Antibody variants against ribosomal protein uS8

The target was small ribosomal subunit protein uS8 from Rhodopseudomonas palustris.

Target sequence: MSTHDPISDLITRIRNAQMRSKSKVSTPGSRMRASVLEVLKSEGYIRGYASVEHPSGRSELEIELKYFDGEPVIREIERVSRPGRRVYASVKNLPRVNNGLGISVLSTPKGIMADHDARDANVGGEVLFTVF

Starting antibody Fv, with VH and VL each numbered sequentially: VH: QITLKESGPTLVKPTQTLTLTCTFSGFSPTDKRMVASWIRQPPGKALEWLALITYSDDTANNPSLKSRLTVTKDTSKNQVVLTMTNMDPVDTATYYCARIGPFFIFLYWGQGTLVTVSS VL: DIQMTQSPSSLSTSVGDRVTITCRASQGIRRFLAWYQQKPGKAPKLLIYEASSLRSGVASRFSGSGSGTDFTFTISSLQPEDVATYFCQQSSKGTFTFGQGTKLEIK

The predicted pose of the binder on its target:
């Protein structure tokens, strides 16, 4: 109930933490969130993340944010597909974000991945968000 | 220490194709935020961005020159190659390779190589 | 197709003076602007990025400000080693455009 759009919630948490120059930020644990964070890590937008299991059984993901000279390396992070208005792209119609300098993160039949990985795997999917 | 070095011909005749090679050391070509770029500067004039190539082989060319430019890379040799067709005397310039860093700044530059286009 | 107009094209002033250089973008680029110093025969050196963020190791007399279309670069007290050409660079929308440069000399 607290999150109708867990991807938007994750994006907002990252954005707010970076505006405050935090080294870390937490988000509720889920397989989808972990898969998104893995893409962000492998694409160099965050330093990493770790699963944290509390005694109550509640799990969290702790995100280690990435900075250059004290400035967050994520310049923009924007939601694209939303509950109630989904956005999909075929491999053929998958646009480049800023000439490939940024990425789209997609949910595909082969997993959550960056747009260039989706092209290599020849799959389309739901465009979750862009990062630049 | 990170270094970039341009190599190739310094004299090219009009209509010929220029091929320049940029050799990198001190960083991994597989770093996913590593973007290589070519920039030129005619004598006494402004810098002009030419092209870029990402670690995943996405490329972009300056729109005013895009049909003339090809950028490729050979990660086994730590090299990025610029090919520019149909050279003209107005293309006489110092050609730089550079690494684009966070915030899309040109963070590391080669020393540059002057290419003169004349008959 | 974003054009960067830089002014003045040249400037001659005295050691200790405040130096101001401006760049105007033909369309809004938010804060996606950098400033470079270039000495003769050398590649450019980054001074400022994201309009106002000072590169690590760059002297505090250098500063930048602005957003949108109008940007300002300032040297608070000119030093002899600051003789160089200065360029702005935009990085909005996945392309790169440089200003034409400002040659800075000491009287």

All structures and effects on binding were computed predictions, not laboratory measurements.

The first round made the change VL R30L in CDR-L1, where the arginine formed a salt bridge with the target's Glu76. Predicted affinity held level, so the starting design remained the reference. Leucine hardly reached Glu76, suggesting that the arginine's bridge brought little net benefit.

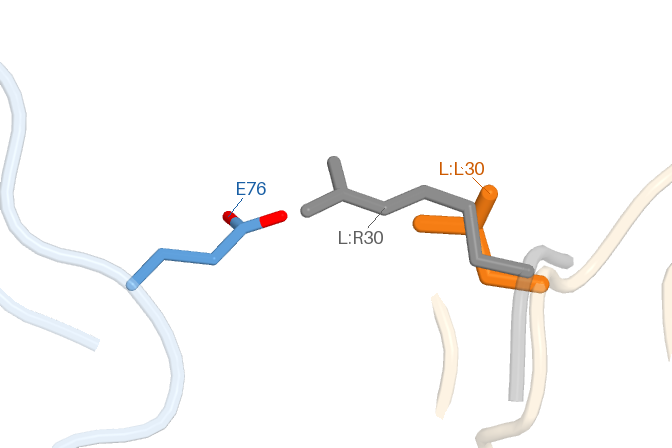
VL R30L beside target Glu76, with the old side chain gray, the new one orange and target residues blue. These views use one predicted model apiece and draw its polar contacts as dashes; a bond that most other predictions lack is treated as absent in the text.

Next came VL Y49R, at a framework tyrosine that lay against target Phe68, Asp69 and Glu71 and hydrogen-bonded to the Phe68 backbone. The predicted effect was neutral, and tyrosine stayed. Arginine gained a salt bridge to Asp69, but VL Arg55 lost its own and packing around Phe68 thinned, so gains and losses may have cancelled.

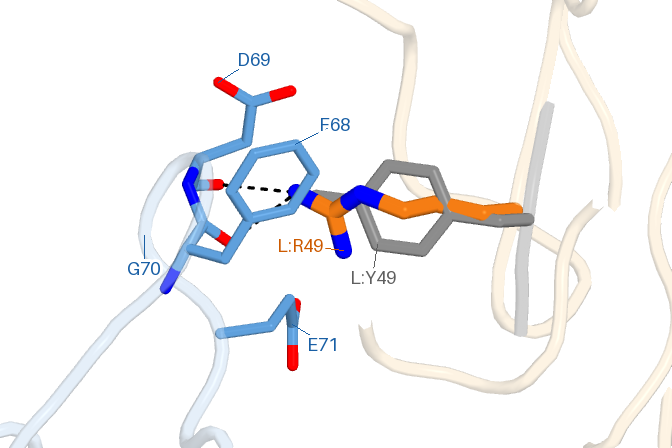
VL Y49R with target Phe68, Asp69, Gly70 and Glu71.

VH F104H altered a CDR-H3 ring resting against target Arg75, Leu101 and Phe132. It was predicted to be tolerated, without displacing the reference. Histidine still touched Leu101 and Phe132 and hydrogen-bonded to Arg75, so a more polar ring could apparently fill this space.

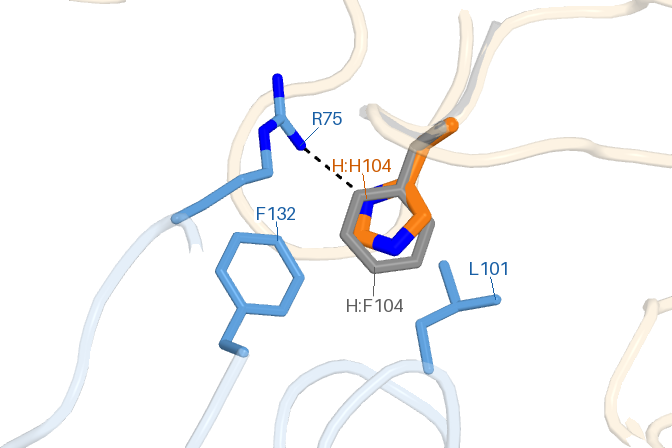
VH F104H among target Arg75, Leu101 and Phe132.

In CDR-L2, VL R55K replaced an arginine that touched target Phe68 and paired with Asp69. Predicted affinity was essentially unchanged, and the reference stood. Lysine reproduced both interactions, as one might expect of another long, positively charged side chain.

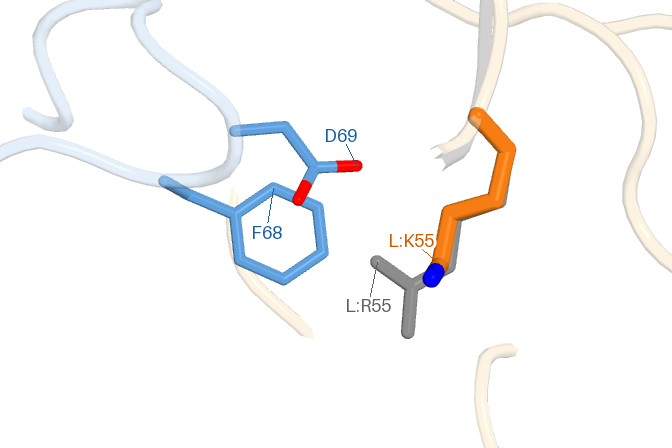
VL R55K near target Phe68 and Asp69.

VH V35Y enlarged a CDR-H1 residue in contact with target Leu101. The change was expected neither to help nor to hurt, and was set aside. Tyrosine kept the contact and hydrogen-bonded to the Leu101 backbone, a gain perhaps offset by VH Asp58 losing touch with target Gly100.

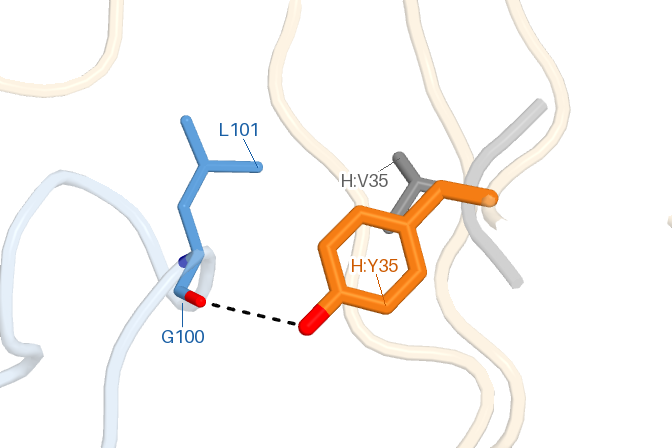
VH V35Y with target Gly100 and Leu101.

VH T59L, in CDR-H2, replaced a threonine that only grazed target Asn99. Predicted affinity stayed about the same, as did threonine's place in the reference. Leucine found no lasting partner on the target, probably because this position lay at the edge of the interface.

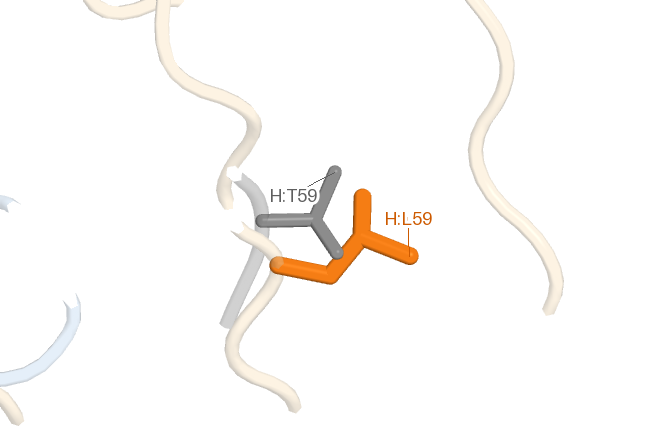
VH T59L, with no target residue near enough to draw.

Round seven tried VH P102E in CDR-H3, where proline leaned on target Phe68. Predicted affinity rose, and this variant became the reference. Glutamate retained the Phe68 contact, reached target Val73 and formed a salt bridge with target Lys66, while VH Phe103 settled against target Val73 and Arg75. The new charge pair was a likely cause, though removing proline's backbone constraint may also have let the loop fit better.

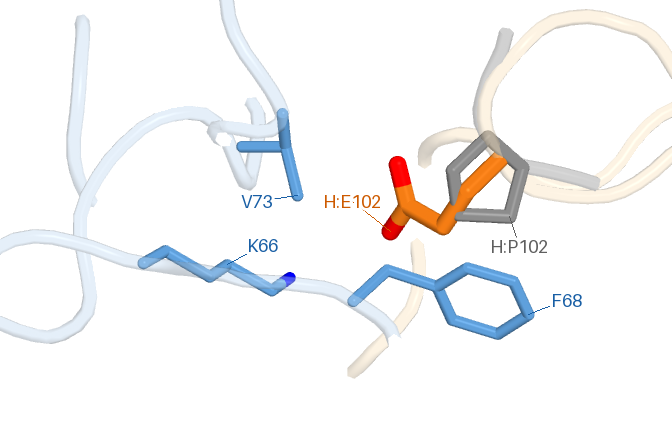
VH P102E with target Lys66, Phe68 and Val73.

Next door, VH F103L replaced a ring spread across target Phe68, Glu71, Pro72, Val73 and Arg75, at a position whose backbone hydrogen-bonded to Arg75. The change was predicted to stabilize the complex and was carried forward. Leucine gave up Glu71 and Pro72 but kept the rest, and VL Tyr49 gained a hydrogen bond to the backbone of target Asp69. A smaller hydrophobic side chain may have let its neighbours sit more comfortably.

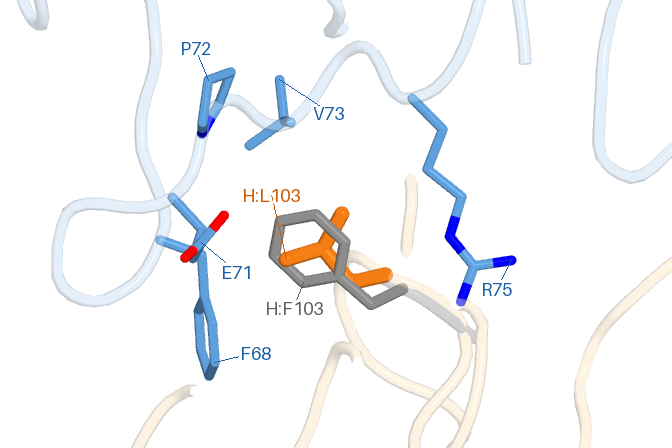
VH F103L against target Phe68, Glu71, Pro72, Val73 and Arg75.

VH R33G removed a CDR-H1 side chain that ran along target Gly44 and Tyr45 and hydrogen-bonded to the latter. This was predicted to be tolerated but offered no gain, so arginine remained. Glycine made no persistent contact, although a new salt bridge from VH Lys32 to target Glu43 may have compensated.

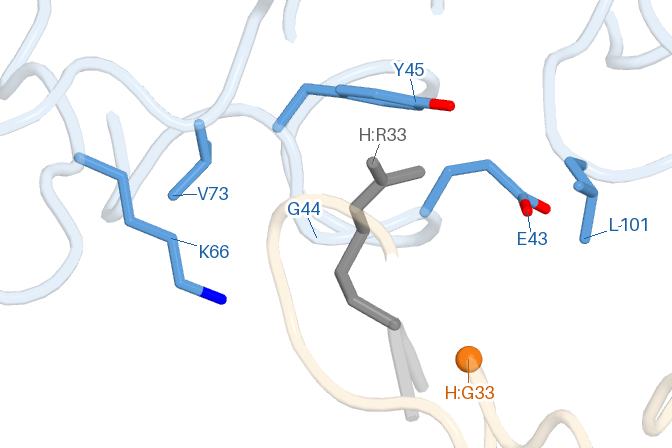
VH R33G with target Glu43, Gly44, Tyr45, Lys66, Val73 and Leu101.

VH D58T took the charge from a CDR-H2 aspartate that formed a salt bridge with target Arg96 and touched Gly100. Predicted affinity hardly moved, and the reference was retained. Threonine simply rested against Arg96, which suggested that this bridge was dispensable.

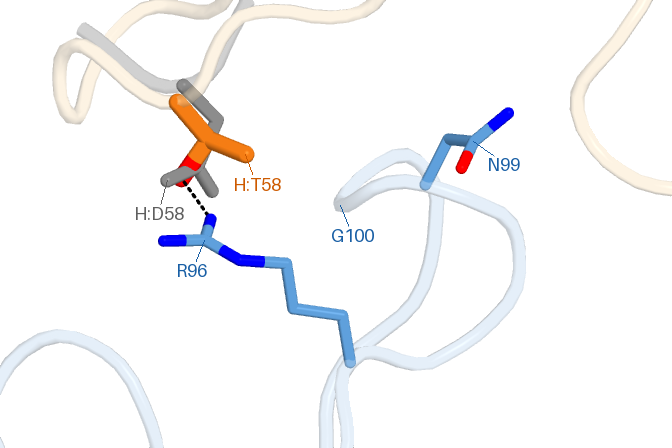
VH D58T near target Arg96, Asn99 and Gly100.

VL F32Y added a hydroxyl to a CDR-L1 ring lying over Arg75 and Glu76, on a strand of the target. The predicted effect was positive, and tyrosine joined the reference. The ring kept its packing and gained a hydrogen bond to Glu76. The benefit plausibly came from offering that carboxylate a donor on a ring already in place.

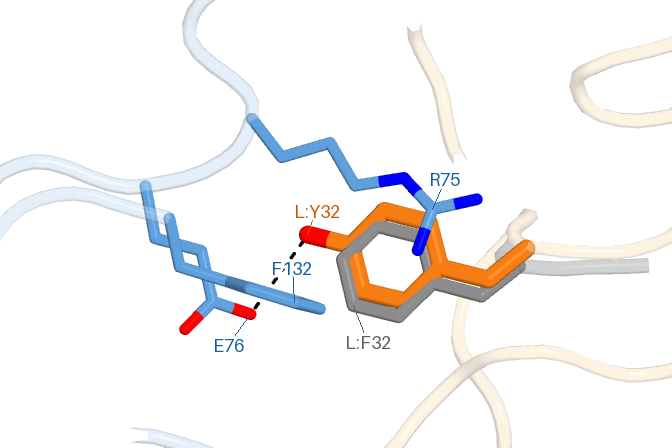
VL F32Y with target Arg75, Glu76 and Phe132.

Round twelve returned, with VL R30K, to the arginine paired with target Glu76. This change was predicted to be advantageous and entered the reference. Lysine made the same salt bridge, so the contacts did not explain the gain. Since leucine had earlier matched arginine here, charge alone seemed an insufficient explanation too.

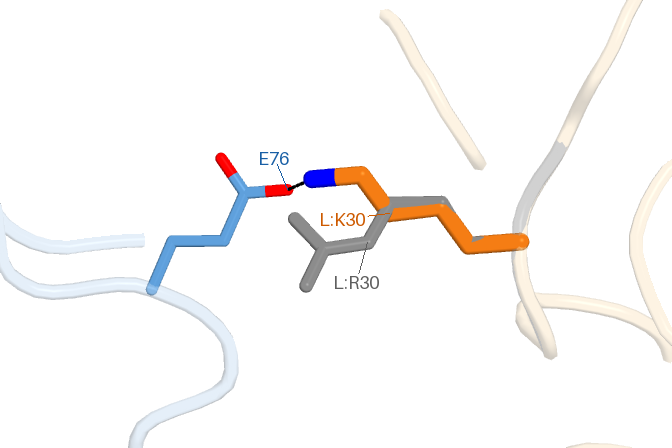
VL R30K beside target Glu76.

VH R33Y put a ring in place of the arginine that now touched target Glu43, Gly44 and Tyr45, still hydrogen-bonding to Tyr45. Predicted affinity fell, and the change was dropped. Tyrosine left Tyr45 and bonded to the backbone of target Lys41, while contacts shifted for VH Lys32, Tyr55 and Leu103. Glycine had also lost Tyr45 without penalty, so the likelier problem was accommodating a bulky, rigid ring.

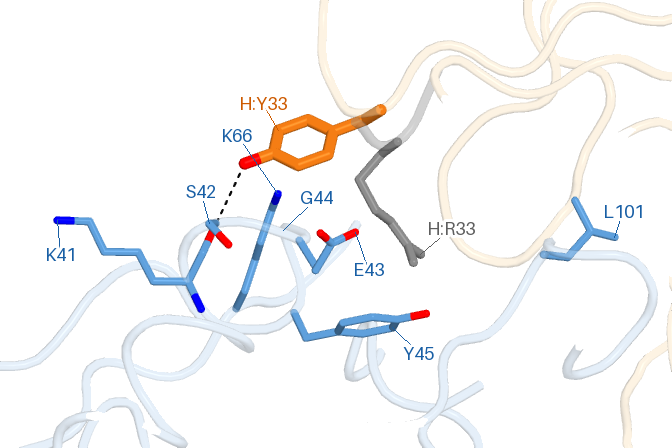
VH R33Y with nearby target residues, including Lys41, Glu43, Gly44 and Tyr45.

VL S56T changed a CDR-L2 serine whose backbone hydrogen-bonded to target Asp69. The predicted effect was neutral, leaving serine in place. Threonine preserved that bond and added another to Asp69, perhaps worth little because water could satisfy the same groups.

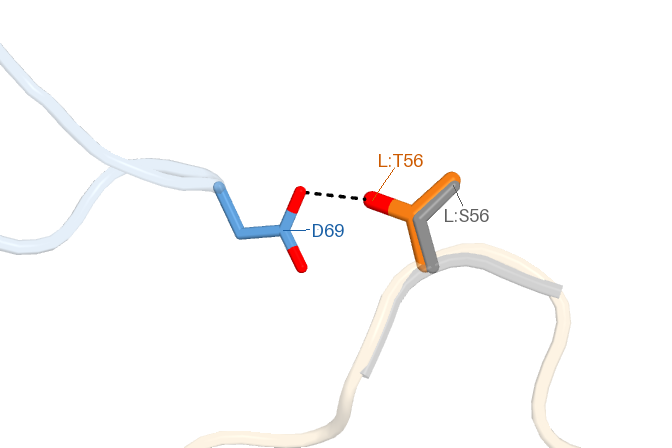
VL S56T beside target Asp69.

VH L103F restored phenylalanine where leucine now contacted target Phe68, Glu71 and Val73 and made its backbone bond to Arg75. It was predicted to destabilize the complex, so leucine stayed. The ring added contact with target Pro72, but VL Tyr49 traded its bond to the backbone of target Asp69 for one to the side chain. Together with round eight, this suggested that fit mattered more here than touching additional residues.

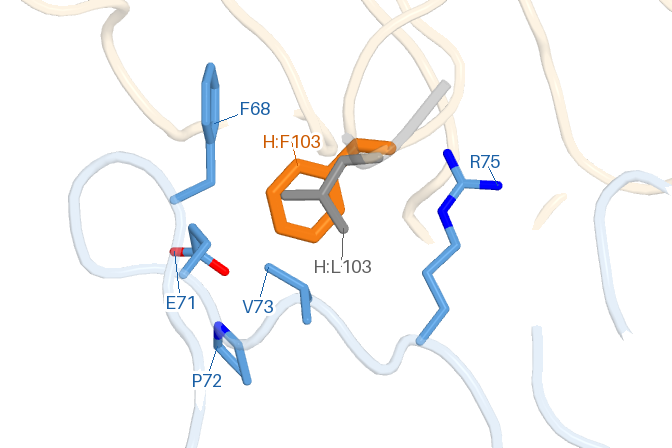
VH L103F against target Phe68, Glu71, Pro72, Val73 and Arg75.

VL Y32H replaced the tyrosine that covered target Arg75 and Glu76 and hydrogen-bonded to Glu76. The change was expected to hurt and was not kept. Histidine touched and hydrogen-bonded to Arg75 but lost Glu76. With tyrosine favored over both phenylalanine and histidine, its ability to reach Glu76 with a donor seemed the likeliest distinction.

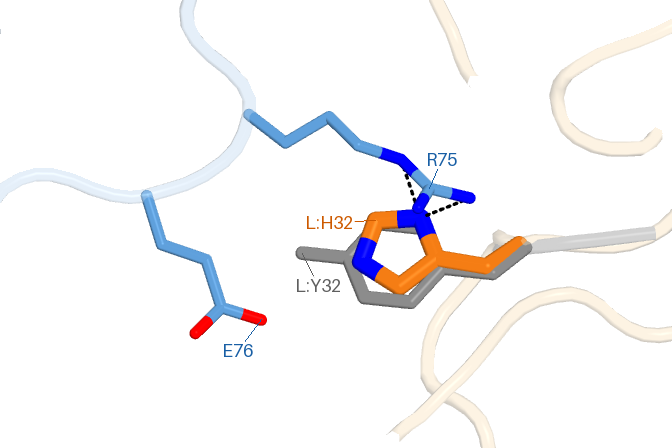
VL Y32H with target Arg75 and Glu76.

VH D58S revisited the aspartate that paired with target Arg96 and lay against Gly100. Predicted affinity held steady, and aspartate remained. Serine hydrogen-bonded to Arg96 instead, and its result, like threonine's, implied that a negative charge was optional here.

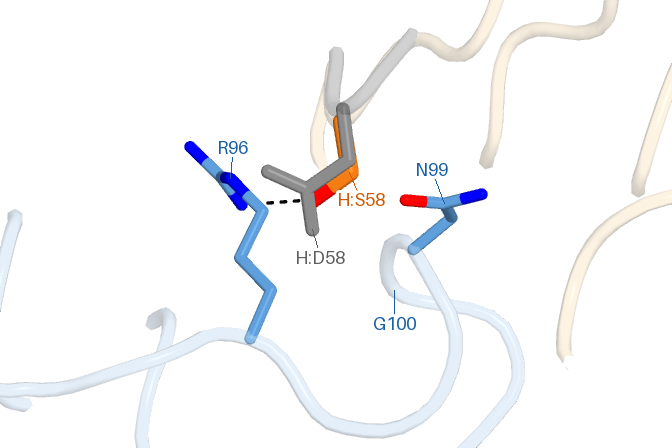
VH D58S near target Arg96, Asn99 and Gly100.

The best design overall combined VH P102E + F103L with VL R30K + F32Y. Its predicted binding was far better than that of the start, and its interface was modelled with confidence.

Final sequence: VH: QITLKESGPTLVKPTQTLTLTCTFSGFSPTDKRMVASWIRQPPGKALEWLALITYSDDTANNPSLKSRLTVTKDTSKNQVVLTMTNMDPVDTATYYCARIGELFIFLYWGQGTLVTVSS VL: DIQMTQSPSSLSTSVGDRVTITCRASQGIKRYLAWYQQKPGKAPKLLIYEASSLRSGVASRFSGSGSGTDFTFTISSLQPEDVATYFCQQSSKGTFTFGQGTKLEIK

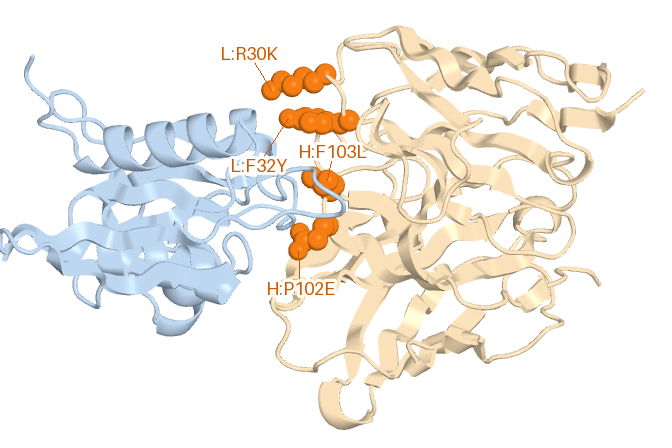
The whole final complex, with the target pale blue, the binder pale orange and side chains differing from the start as orange spheres.

Taken together, the predictions favored a binder that covered the target's Phe68, Val73 and Leu101 with nonpolar surface and supplied partners for nearby charges. In CDR-H3, that meant glutamate at VH 102 facing target Lys66, leucine at VH 103, and a ring at VH 104, where phenylalanine and histidine both served. At target Glu76, they favored tyrosine at VL 32 and lysine over arginine at VL 30. VL 49, 55 and 56 held the target loop around Asp69 and accepted the alternatives tried, while VH 58 accepted small, uncharged polar residues.

The predictions disfavored tyrosine at VH 33, phenylalanine at VH 103 and histidine at VL 32. Extra hydrogen bonds often left predicted affinity unchanged, and the new polar interactions expected to help were those that reached target Lys66 or Glu76 while preserving the residue's own packing.